# Side-chain changes in a nanobody against a STAS/SEC14 domain-containing protein

The target is a STAS/SEC14 domain-containing protein from Litorivivens sp.

Target sequence: MFRVQPVGQDRIDIEMSGRLESNDMRAAIANLEMKCEHIRDGKMLYFVHDFEMPSAGAVGVELKQLPQLIRTLKHFDKAAVIADEKWIRNLSEVEGALFPGLEVKAFDMKDAHAAEAWLHH

Starting nanobody, numbered sequentially along the chain: QVQLVESGGGSVQAGGSLRLSCAASGSTLKSYTVGWFRQAPGKEREGVAALNGKYDIAYYADSVKGRFTVSLDNAKNTVYLQMNSLKPEDTALYYCAAGSAFGDEFTRPEEYDYWGQGTQVTVSA

Structure prediction before any mutation:
Amino acid sequence: MFRVQPVGQDRIDIEMSGRLESNDMRAAIANLEMKCEHIRDGKMLYFVHDFEMPSAGAVGVELKQLPQLIRTLKHFDKAAVIADEKWIRNLSEVEGALFPGLEVKAFDMKDAHAAEAWLHH
Amino acid sequence: QVQLVESGGGSVQAGGSLRLSCAASGSTLKSYTVGWFRQAPGKEREGVAALNGKYDIAYYADSVKGRFTVSLDNAKNTVYLQMNSLKPEDTALYYCAAGSAFGDEFTRPEEYDYWGQGTQVTVSA
Repeated sequence: MFRVQPVGQDRIDIEMSGRLESNDMRAAIANLEMKCEHIRDGKMLYFVHDFEMPSAGAVGVELKQLPQLIRTLKHFDKAAVIADEKWIRNLSEVEGALFPGLEVKAFDMKDAHAAEAWLHH
Repeated sequence: QVQLVESGGGSVQAGGSLRLSCAASGSTLKSYTVGWFRQAPGKEREGVAALNGKYDIAYYADSVKGRFTVSLDNAKNTVYLQMNSLKPEDTALYYCAAGSAFGDEFTRPEEYDYWGQGTQVTVSA
């Protein structure tokens, strides 16, 4: 499951759980691009729970969509990643370094209030 | 099936405070978004606040931001709406609802599957 919803004028909240198939990944990237079109210096709050390893097809779609994702993420200056698994938090900060002008910080699921506070600092 | 019961409504003068409760049975509210809606006579039902119980993230309509606070007591399976600095325009029948709303969906009644009966809040000038 992958949900993308605006919160106010300059924030996007994202929820991801379970396993994403290749078509779901393609749709998720398109949805994010559409909903952030008018956002500048946006904030992203990204929840990851009950993660299941994606299919090889979904991983391949993500890699092929990387240029589009980079352009889309230029609408944001901060992203907080909230995850229940440490390896996801670590990977998110490493991947965040690929996006100039975007500050990425990962938080444990219990620290959602701190993530939201950091996001709007 | 989730059953929701609101309480804590009443009459108060402008500037006063009230705390509404939404007690649930049948399932844990930790798994739901609990929304607070209100409806004044002759007006449409509007969403005012919500708490995503899974992530412990709250959302507020602009008209109540800074004045209203939503919280969850997981042990009592109860969501509270603390209403401070009440105004006459806050006068309405207040409902709690449980569903899967996320982000700005918190104001959309169709995103909620279970509803309480409502509790009246009256704010006099």

Every structure and every statement about binding here comes from computation, not measurement.

1. The first candidate applies I57S+A101D+F102Q to the starting design, which serves as the template. Ile57, in CDR2, rests against the target's Leu45, Phe47, Ala112 and Glu116. In CDR3, Ala101 grazes target Arg3, while Phe102 lies across target Arg3, Gln5, Asp13, Ile14, Glu15 and Phe47. Predicted affinity is much lower. No reliable binding geometry emerges, plausibly because two large hydrophobic side chains become polar together.

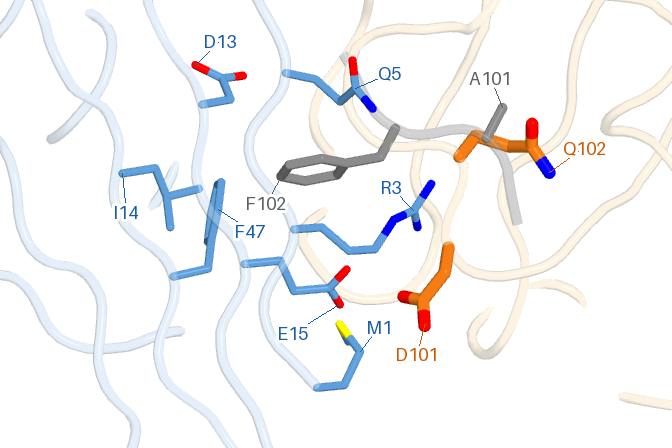
F102Q and A101D near target Arg3, Gln5, Glu15 and Phe47, with old side chains gray, new ones orange and target residues blue. Each close-up shows one of several predicted models, with close polar atoms joined by dashes; some don't hold up in repeat predictions, and the text doesn't count them.

2. D56G+I57T alters CDR2, where Asp56 has no lasting target contact and Ile57 covers the patch around target Phe47. The candidate is predicted to bind better and becomes the template. Gly56 makes no lasting contact either, and Thr57 keeps only target Phe47 and Glu116. The contacts do not explain the gain, though removing a negative charge near an acidic surface may help.

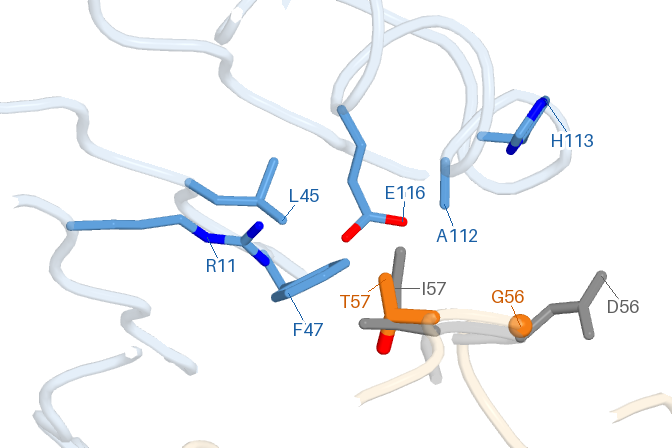
I57T and D56G near target Leu45, Phe47, Ala112 and Glu116.

3. A58L+E105M replaces CDR2 Ala58, which just reaches target Glu116, and CDR3 Glu105, which forms a salt bridge with target Arg3 and a hydrogen bond with target Gln5. The pair is predicted to be very harmful. The complex cannot be modelled with confidence. Methionine cannot reproduce glutamate's polar interactions, but leucine's bulk could also be responsible.

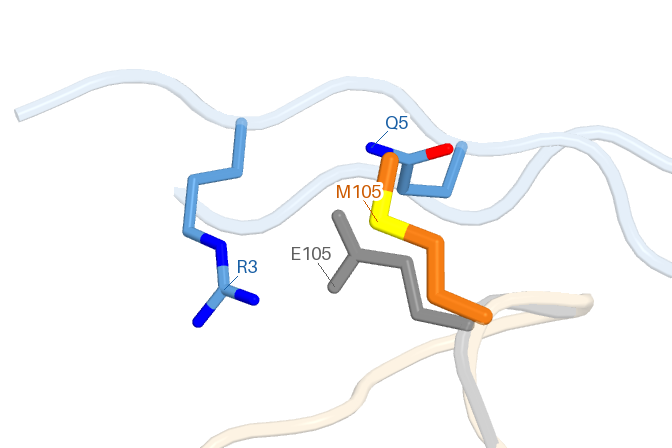
E105M beside target Arg3 and Gln5.

4. N52L+T107S changes Asn52 in CDR2 and Thr107 in CDR3, neither of which touches the target consistently. Predicted affinity is higher, and both changes enter the template. Leu52 now meets target Phe47, while Ser107 stays out of contact. The binder also gains a hydrogen bond from the Gly56 backbone to target His113, and its Thr57 settles against target Ala112. Leucine on an aromatic ring is a plausible source of the gain, though it is not tested alone.

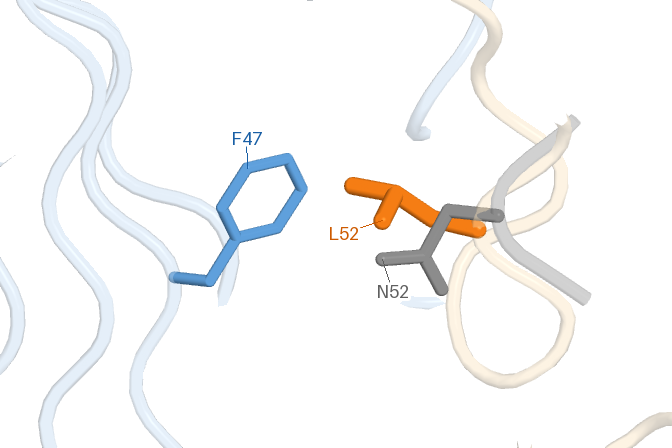
N52L beside target Phe47.

5. In G56M+E105P, the binder residues replaced are Gly56, with its backbone bond to target His113, and Glu105, hydrogen-bonded to target Gln5. This candidate is predicted to bind far worse. Its placement is uncertain. Proline removes a polar side chain and constrains the backbone, which may distort CDR3, and methionine may fit poorly at 56.

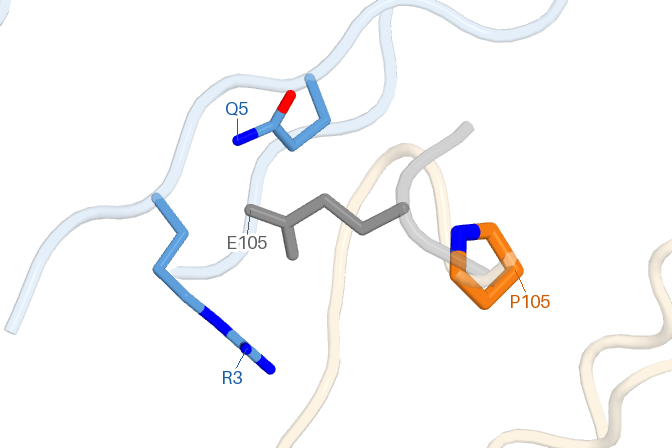
E105P beside target Arg3 and Gln5.

6. L52F+Y59K+G103W spans both loops. Leu52 touches target Phe47, and CDR2 Tyr59 leans on target Val7 and hydrogen-bonds to target Asp13. CDR3 Gly103 skims target Gln5, Pro6 and Val7. Predicted affinity is far lower, and no dependable complex results. Tryptophan may not fit where the loop runs so near the target, although either other change could contribute.

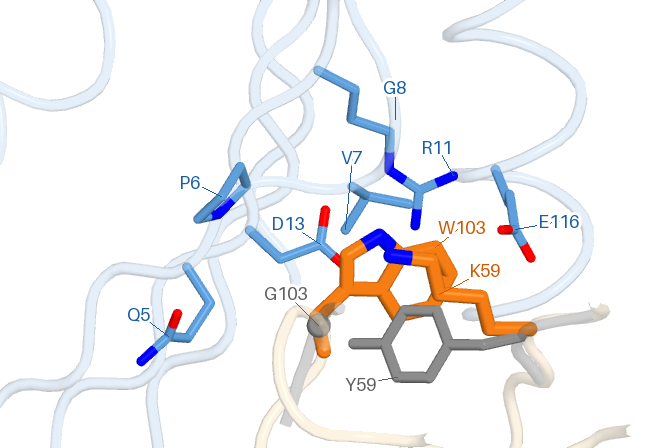
G103W and Y59K near target Gln5, Pro6, Val7 and Asp13.

7. L52Y+Y55L moves a tyrosine within CDR2. Leu52 lies against target Phe47. Tyr55 hydrogen-bonds to target Glu15 and His49 and also contacts target Phe47 and Met109. The exchange is predicted to be severely harmful. The model finds no convincing orientation, perhaps because leucine cannot replace the broad ring at 55, or because a ring crowds position 52.

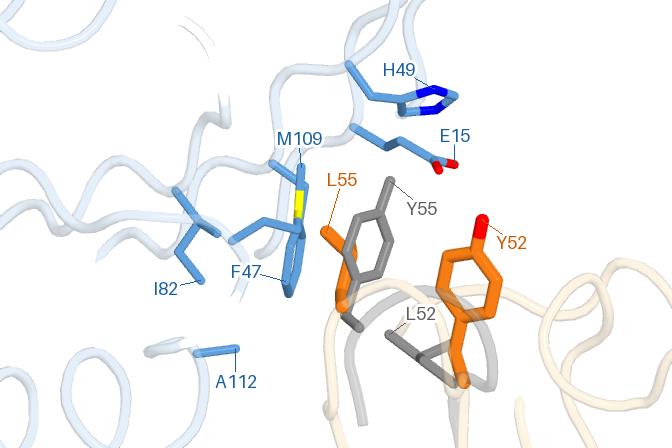
Y55L and L52Y near target Glu15, Phe47, His49 and Met109.

8. A58K+Y59H+G103S replaces the binder's Ala58, lightly touching target Glu116, Tyr59, bonded to target Asp13, and Gly103, beside target Gln5 to Val7. The candidate is predicted to bind much worse. Its geometry is unreliable. Histidine may be too short to reach Asp13, and even serine may be unwelcome at 103, but the effects cannot be separated.

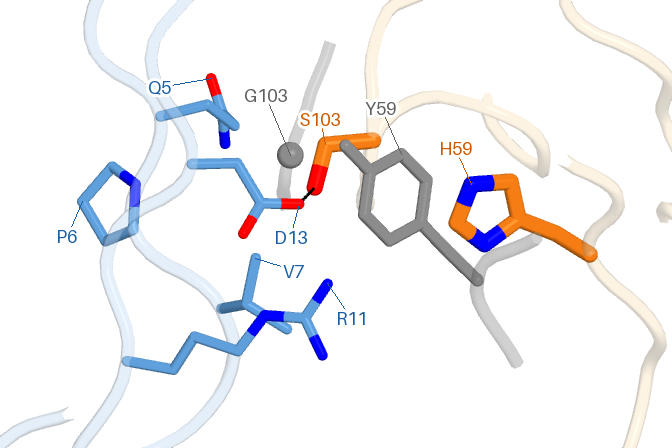
G103S and Y59H near target Gln5, Pro6, Val7 and Asp13.

9. K54H+G56V+T57F lies wholly in CDR2. Lys54 rests on target His49, Gly56 bonds through its backbone to target His113, and Thr57 touches target Ala112. Predicted affinity is higher, so this becomes the template. His54 keeps the His49 contact, Val56 only brushes His113, and the binder's Tyr59 loses target Val7. Phe57, however, spreads over target Leu45, Phe47, Ala112, His113 and Glu116. Filling this partly hydrophobic patch between strand and helix probably outweighs the losses, although no candidate isolates that change.

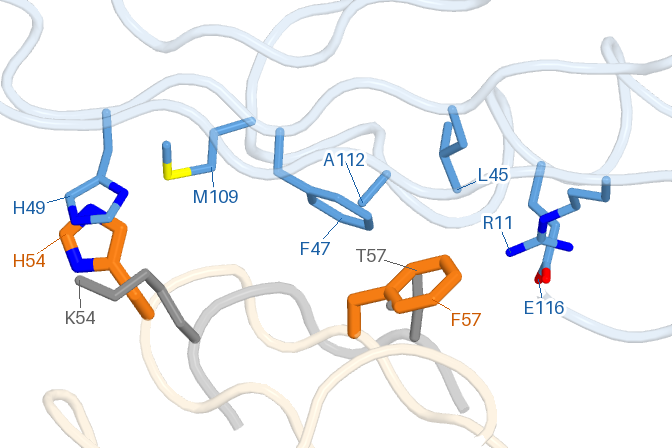
T57F and K54H near target Leu45, Phe47, His49, Ala112 and Glu116.

10. Y59F+F102W alters two binder rings: Tyr59, bonded to target Asp13, and Phe102, lying across the target's strands from Arg3 to Phe47. For this pair, predicted affinity is much lower. No trustworthy structure is obtained. Phenylalanine lacks the hydroxyl that bonds to Asp13, and tryptophan may be too large for the site at 102.

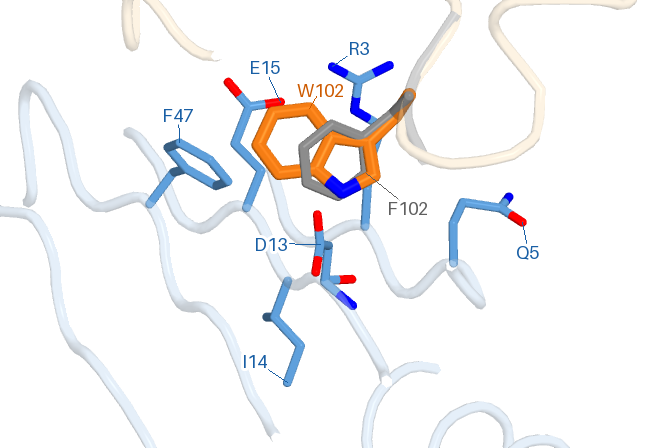
F102W near target Arg3, Gln5, Asp13, Glu15 and Phe47.

11. D104E+E105D swaps neighboring acids in CDR3. Asp104 forms a backbone-to-backbone hydrogen bond with target Pro6, contacts Pro6 and Val7, and bonds to the backbone of target Gly8. Glu105 rests on and bonds to target Gln5. The swap is predicted to be harmful. The hydrogen bonds survive, but Glu104 loses Val7 and Asp105 no longer nestles against Gln5. Since charge is unchanged, side-chain length appears to matter.

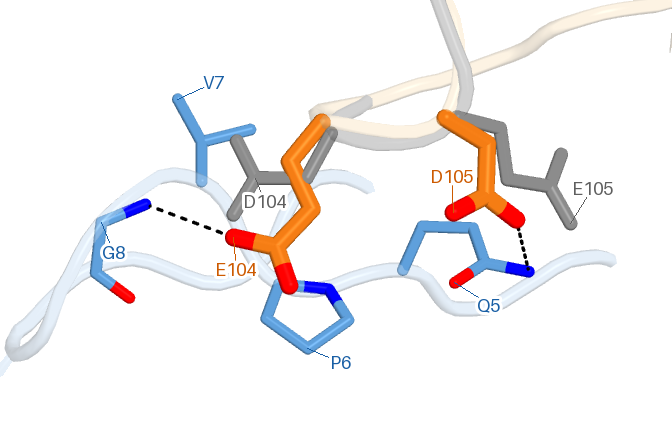
D104E and E105D beside target Gln5, Pro6, Val7 and Gly8.

12. V56T+S100A+F102Y changes the binder's Val56, which brushes target His113, Ser100, whose backbone bonds to target Arg3, and Phe102, on the target's strands. The result is predicted to bind far worse. It has no well-defined position on the target. Alanine could in principle keep a backbone bond, so one suspect is the added hydroxyl at 102, which may lack room.

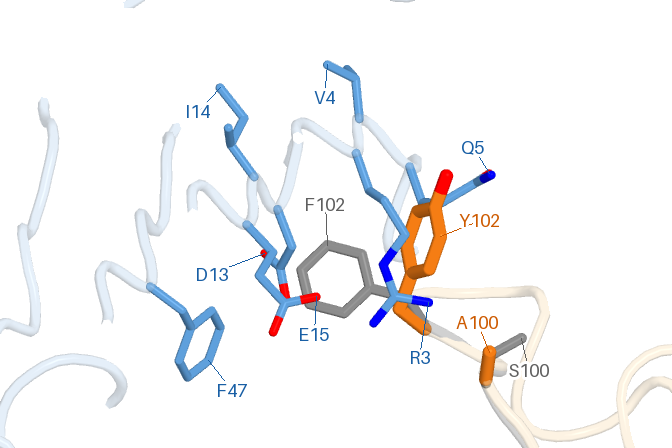
F102Y and S100A near target Arg3, Gln5, Asp13, Glu15 and Phe47.

13. Y55F+E105N removes the binder's Tyr55 hydroxyl, near its hydrogen-bond partners Glu15 and His49 on the target, and replaces Glu105, bonded to target Gln5. The pair is predicted to be harmless, with no clear gain, so the template stays. Phe55 touches target Phe47, Val48, His49, Ile82 and Met109, and Asn105 contacts Gln5 without bonding. The binder's Phe102 trades target Phe47 for Val4. The lost hydrogen bonds seem dispensable, perhaps offset by new hydrophobic contact.

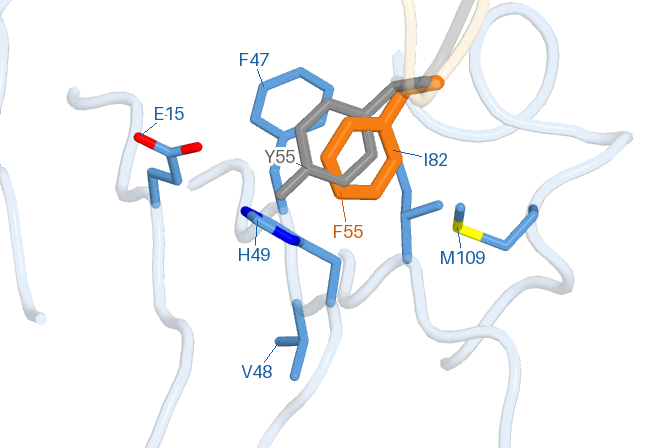
Y55F among target Glu15, Phe47, Val48, His49, Ile82 and Met109.

14. F57E+A58Y replaces the binder's Phe57, covering the patch between target Leu45 and Glu116, and Ala58, now grazing target His113. Predicted affinity is far lower. The model cannot place the nanobody reliably. Glutamate would put a charge against hydrophobic residues and near target Glu116, a likely penalty, and tyrosine's bulk may add to it.

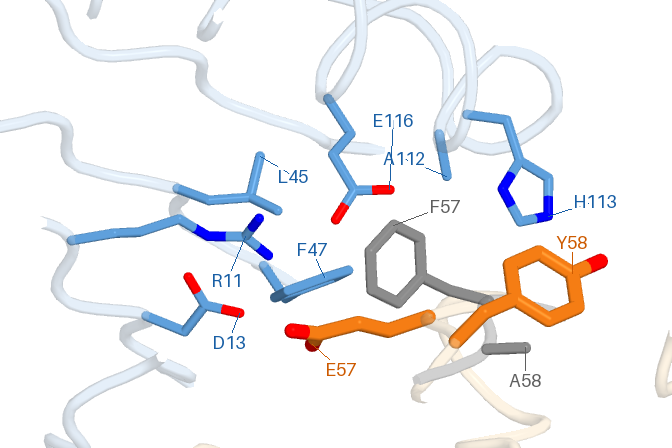
F57E and A58Y near target Leu45, Phe47, His113 and Glu116.

15. Y59S+A101Y changes the binder's Tyr59, the partner of target Asp13, and Ala101, at the edge of target Arg3. These changes are predicted to be very harmful, and the binding mode is left unresolved. Serine retains a hydroxyl but probably holds it too far from Asp13, while a ring at 101 may disturb CDR3.

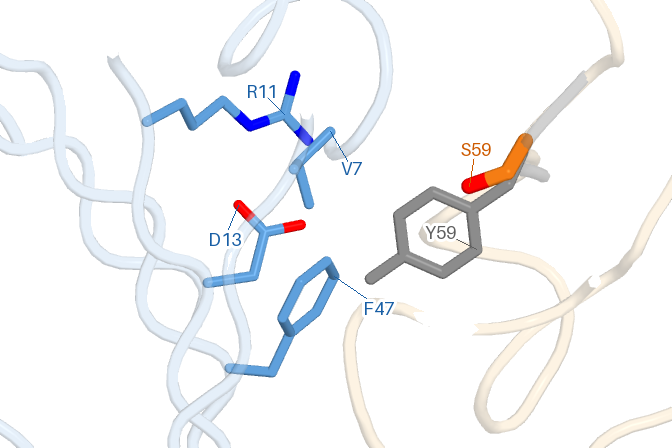
Y59S near target Val7, Arg11, Asp13 and Phe47.

16. Y55S+A58P+S100Q alters the binder's Tyr55, set among target Glu15, Phe47, His49 and Met109, Ala58, near target His113, and Ser100, backbone-bonded to target Arg3. The candidate is predicted to bind much worse. Ser55 keeps only Phe47, and Pro58 has no lasting contact. Gln100 preserves the backbone bond, and the binder's His54 gains a hydrogen bond to His49. Given the tolerance of phenylalanine in candidate 13, losing the ring at 55 is a likely cause, though proline may also bend the backbone.

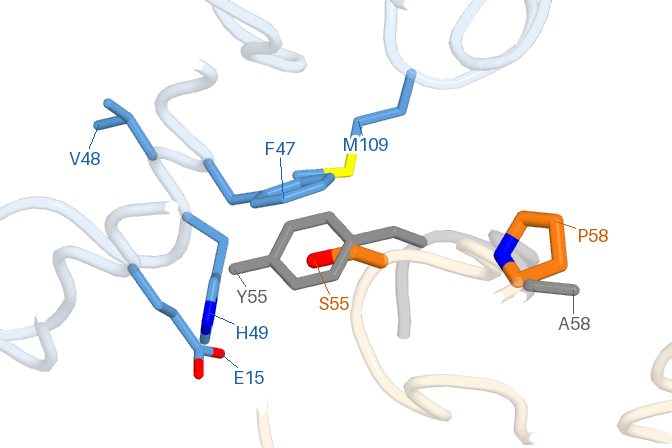
Y55S and A58P near target Glu15, Phe47, His49 and Met109.

17. H54F+G103Q replaces the binder's His54, resting on target His49, and Gly103, skimming target Gln5 to Val7. Here predicted affinity is much lower, with no credible arrangement of the complex. Tryptophan, serine and glutamine at 103 all accompany large losses, suggesting a need for glycine's size or flexibility, although each comes with other changes.

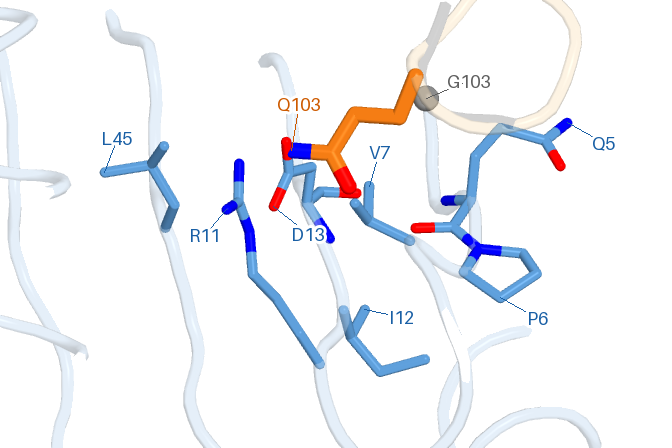
G103Q near target Gln5, Pro6, Val7 and Asp13.

18. Y59L+F102Y changes the binder's Tyr59, bonded to target Asp13, and Phe102, spread over the strands beside it. The combination is predicted to bind far worse. Its orientation is undetermined. Leucine cannot supply the hydrogen bond, and tyrosine at 102 recurs from candidate 12, so either may be responsible.

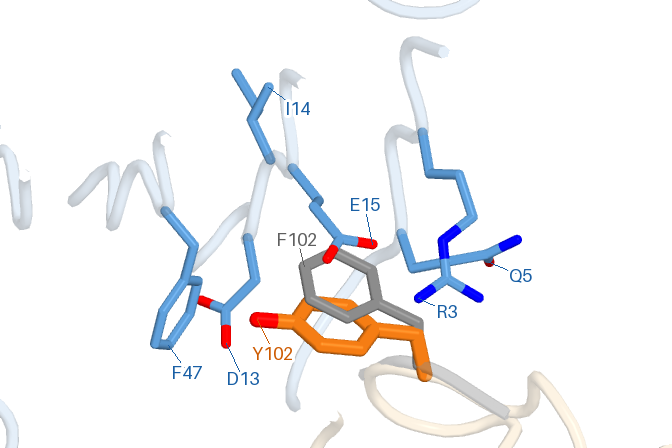
F102Y near target Arg3, Gln5, Asp13, Glu15 and Phe47.

The best design is candidate 9, which carries N52L+K54H+D56V+I57F+T107S relative to the start. It is predicted to bind far better than the starting nanobody, and its interface is modelled with confidence.

Final sequence: QVQLVESGGGSVQAGGSLRLSCAASGSTLKSYTVGWFRQAPGKEREGVAALLGHYVFAYYADSVKGRFTVSLDNAKNTVYLQMNSLKPEDTALYYCAAGSAFGDEFSRPEEYDYWGQGTQVTVSA

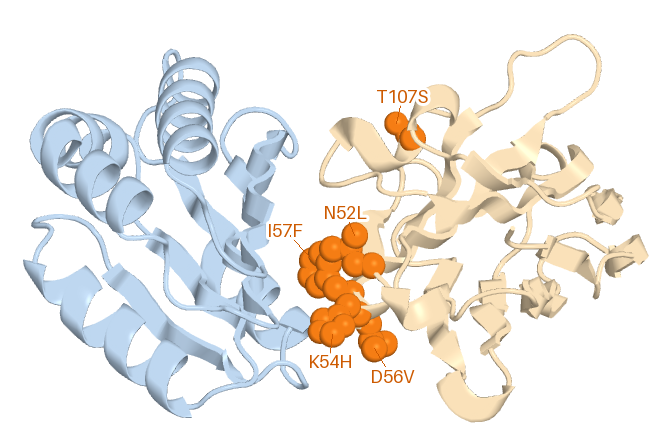
The final complex, with the target pale blue, the binder pale orange and side chains that differ from the start as orange spheres.

The predictions favor a binder that surrounds target Phe47 with hydrophobic side chains: leucine at 52, tyrosine or phenylalanine at 55, and phenylalanine at 57 and 102. The ring at 57 reaches the target's helix, the ring at 102 covers its strands, and histidine at 54 meets target His49. Polar contacts complete the modelled interface, with the binder's Tyr59 bonding to target Asp13, its Ser100 backbone to Arg3, Asp104 to the Pro6 and Gly8 backbone, and Glu105 to Gln5. Asparagine appears tolerable at 105, at least alongside Phe55.

The predictions disfavor replacing the binder's Tyr59, Phe102 or Gly103, enlarging Ala58 or Ala101, placing a ring at 52, removing the ring at 55, putting an acid at 57, or swapping the acids at 104 and 105. Because every candidate combines changes, these preferences are inferences, strongest where several different replacements agree.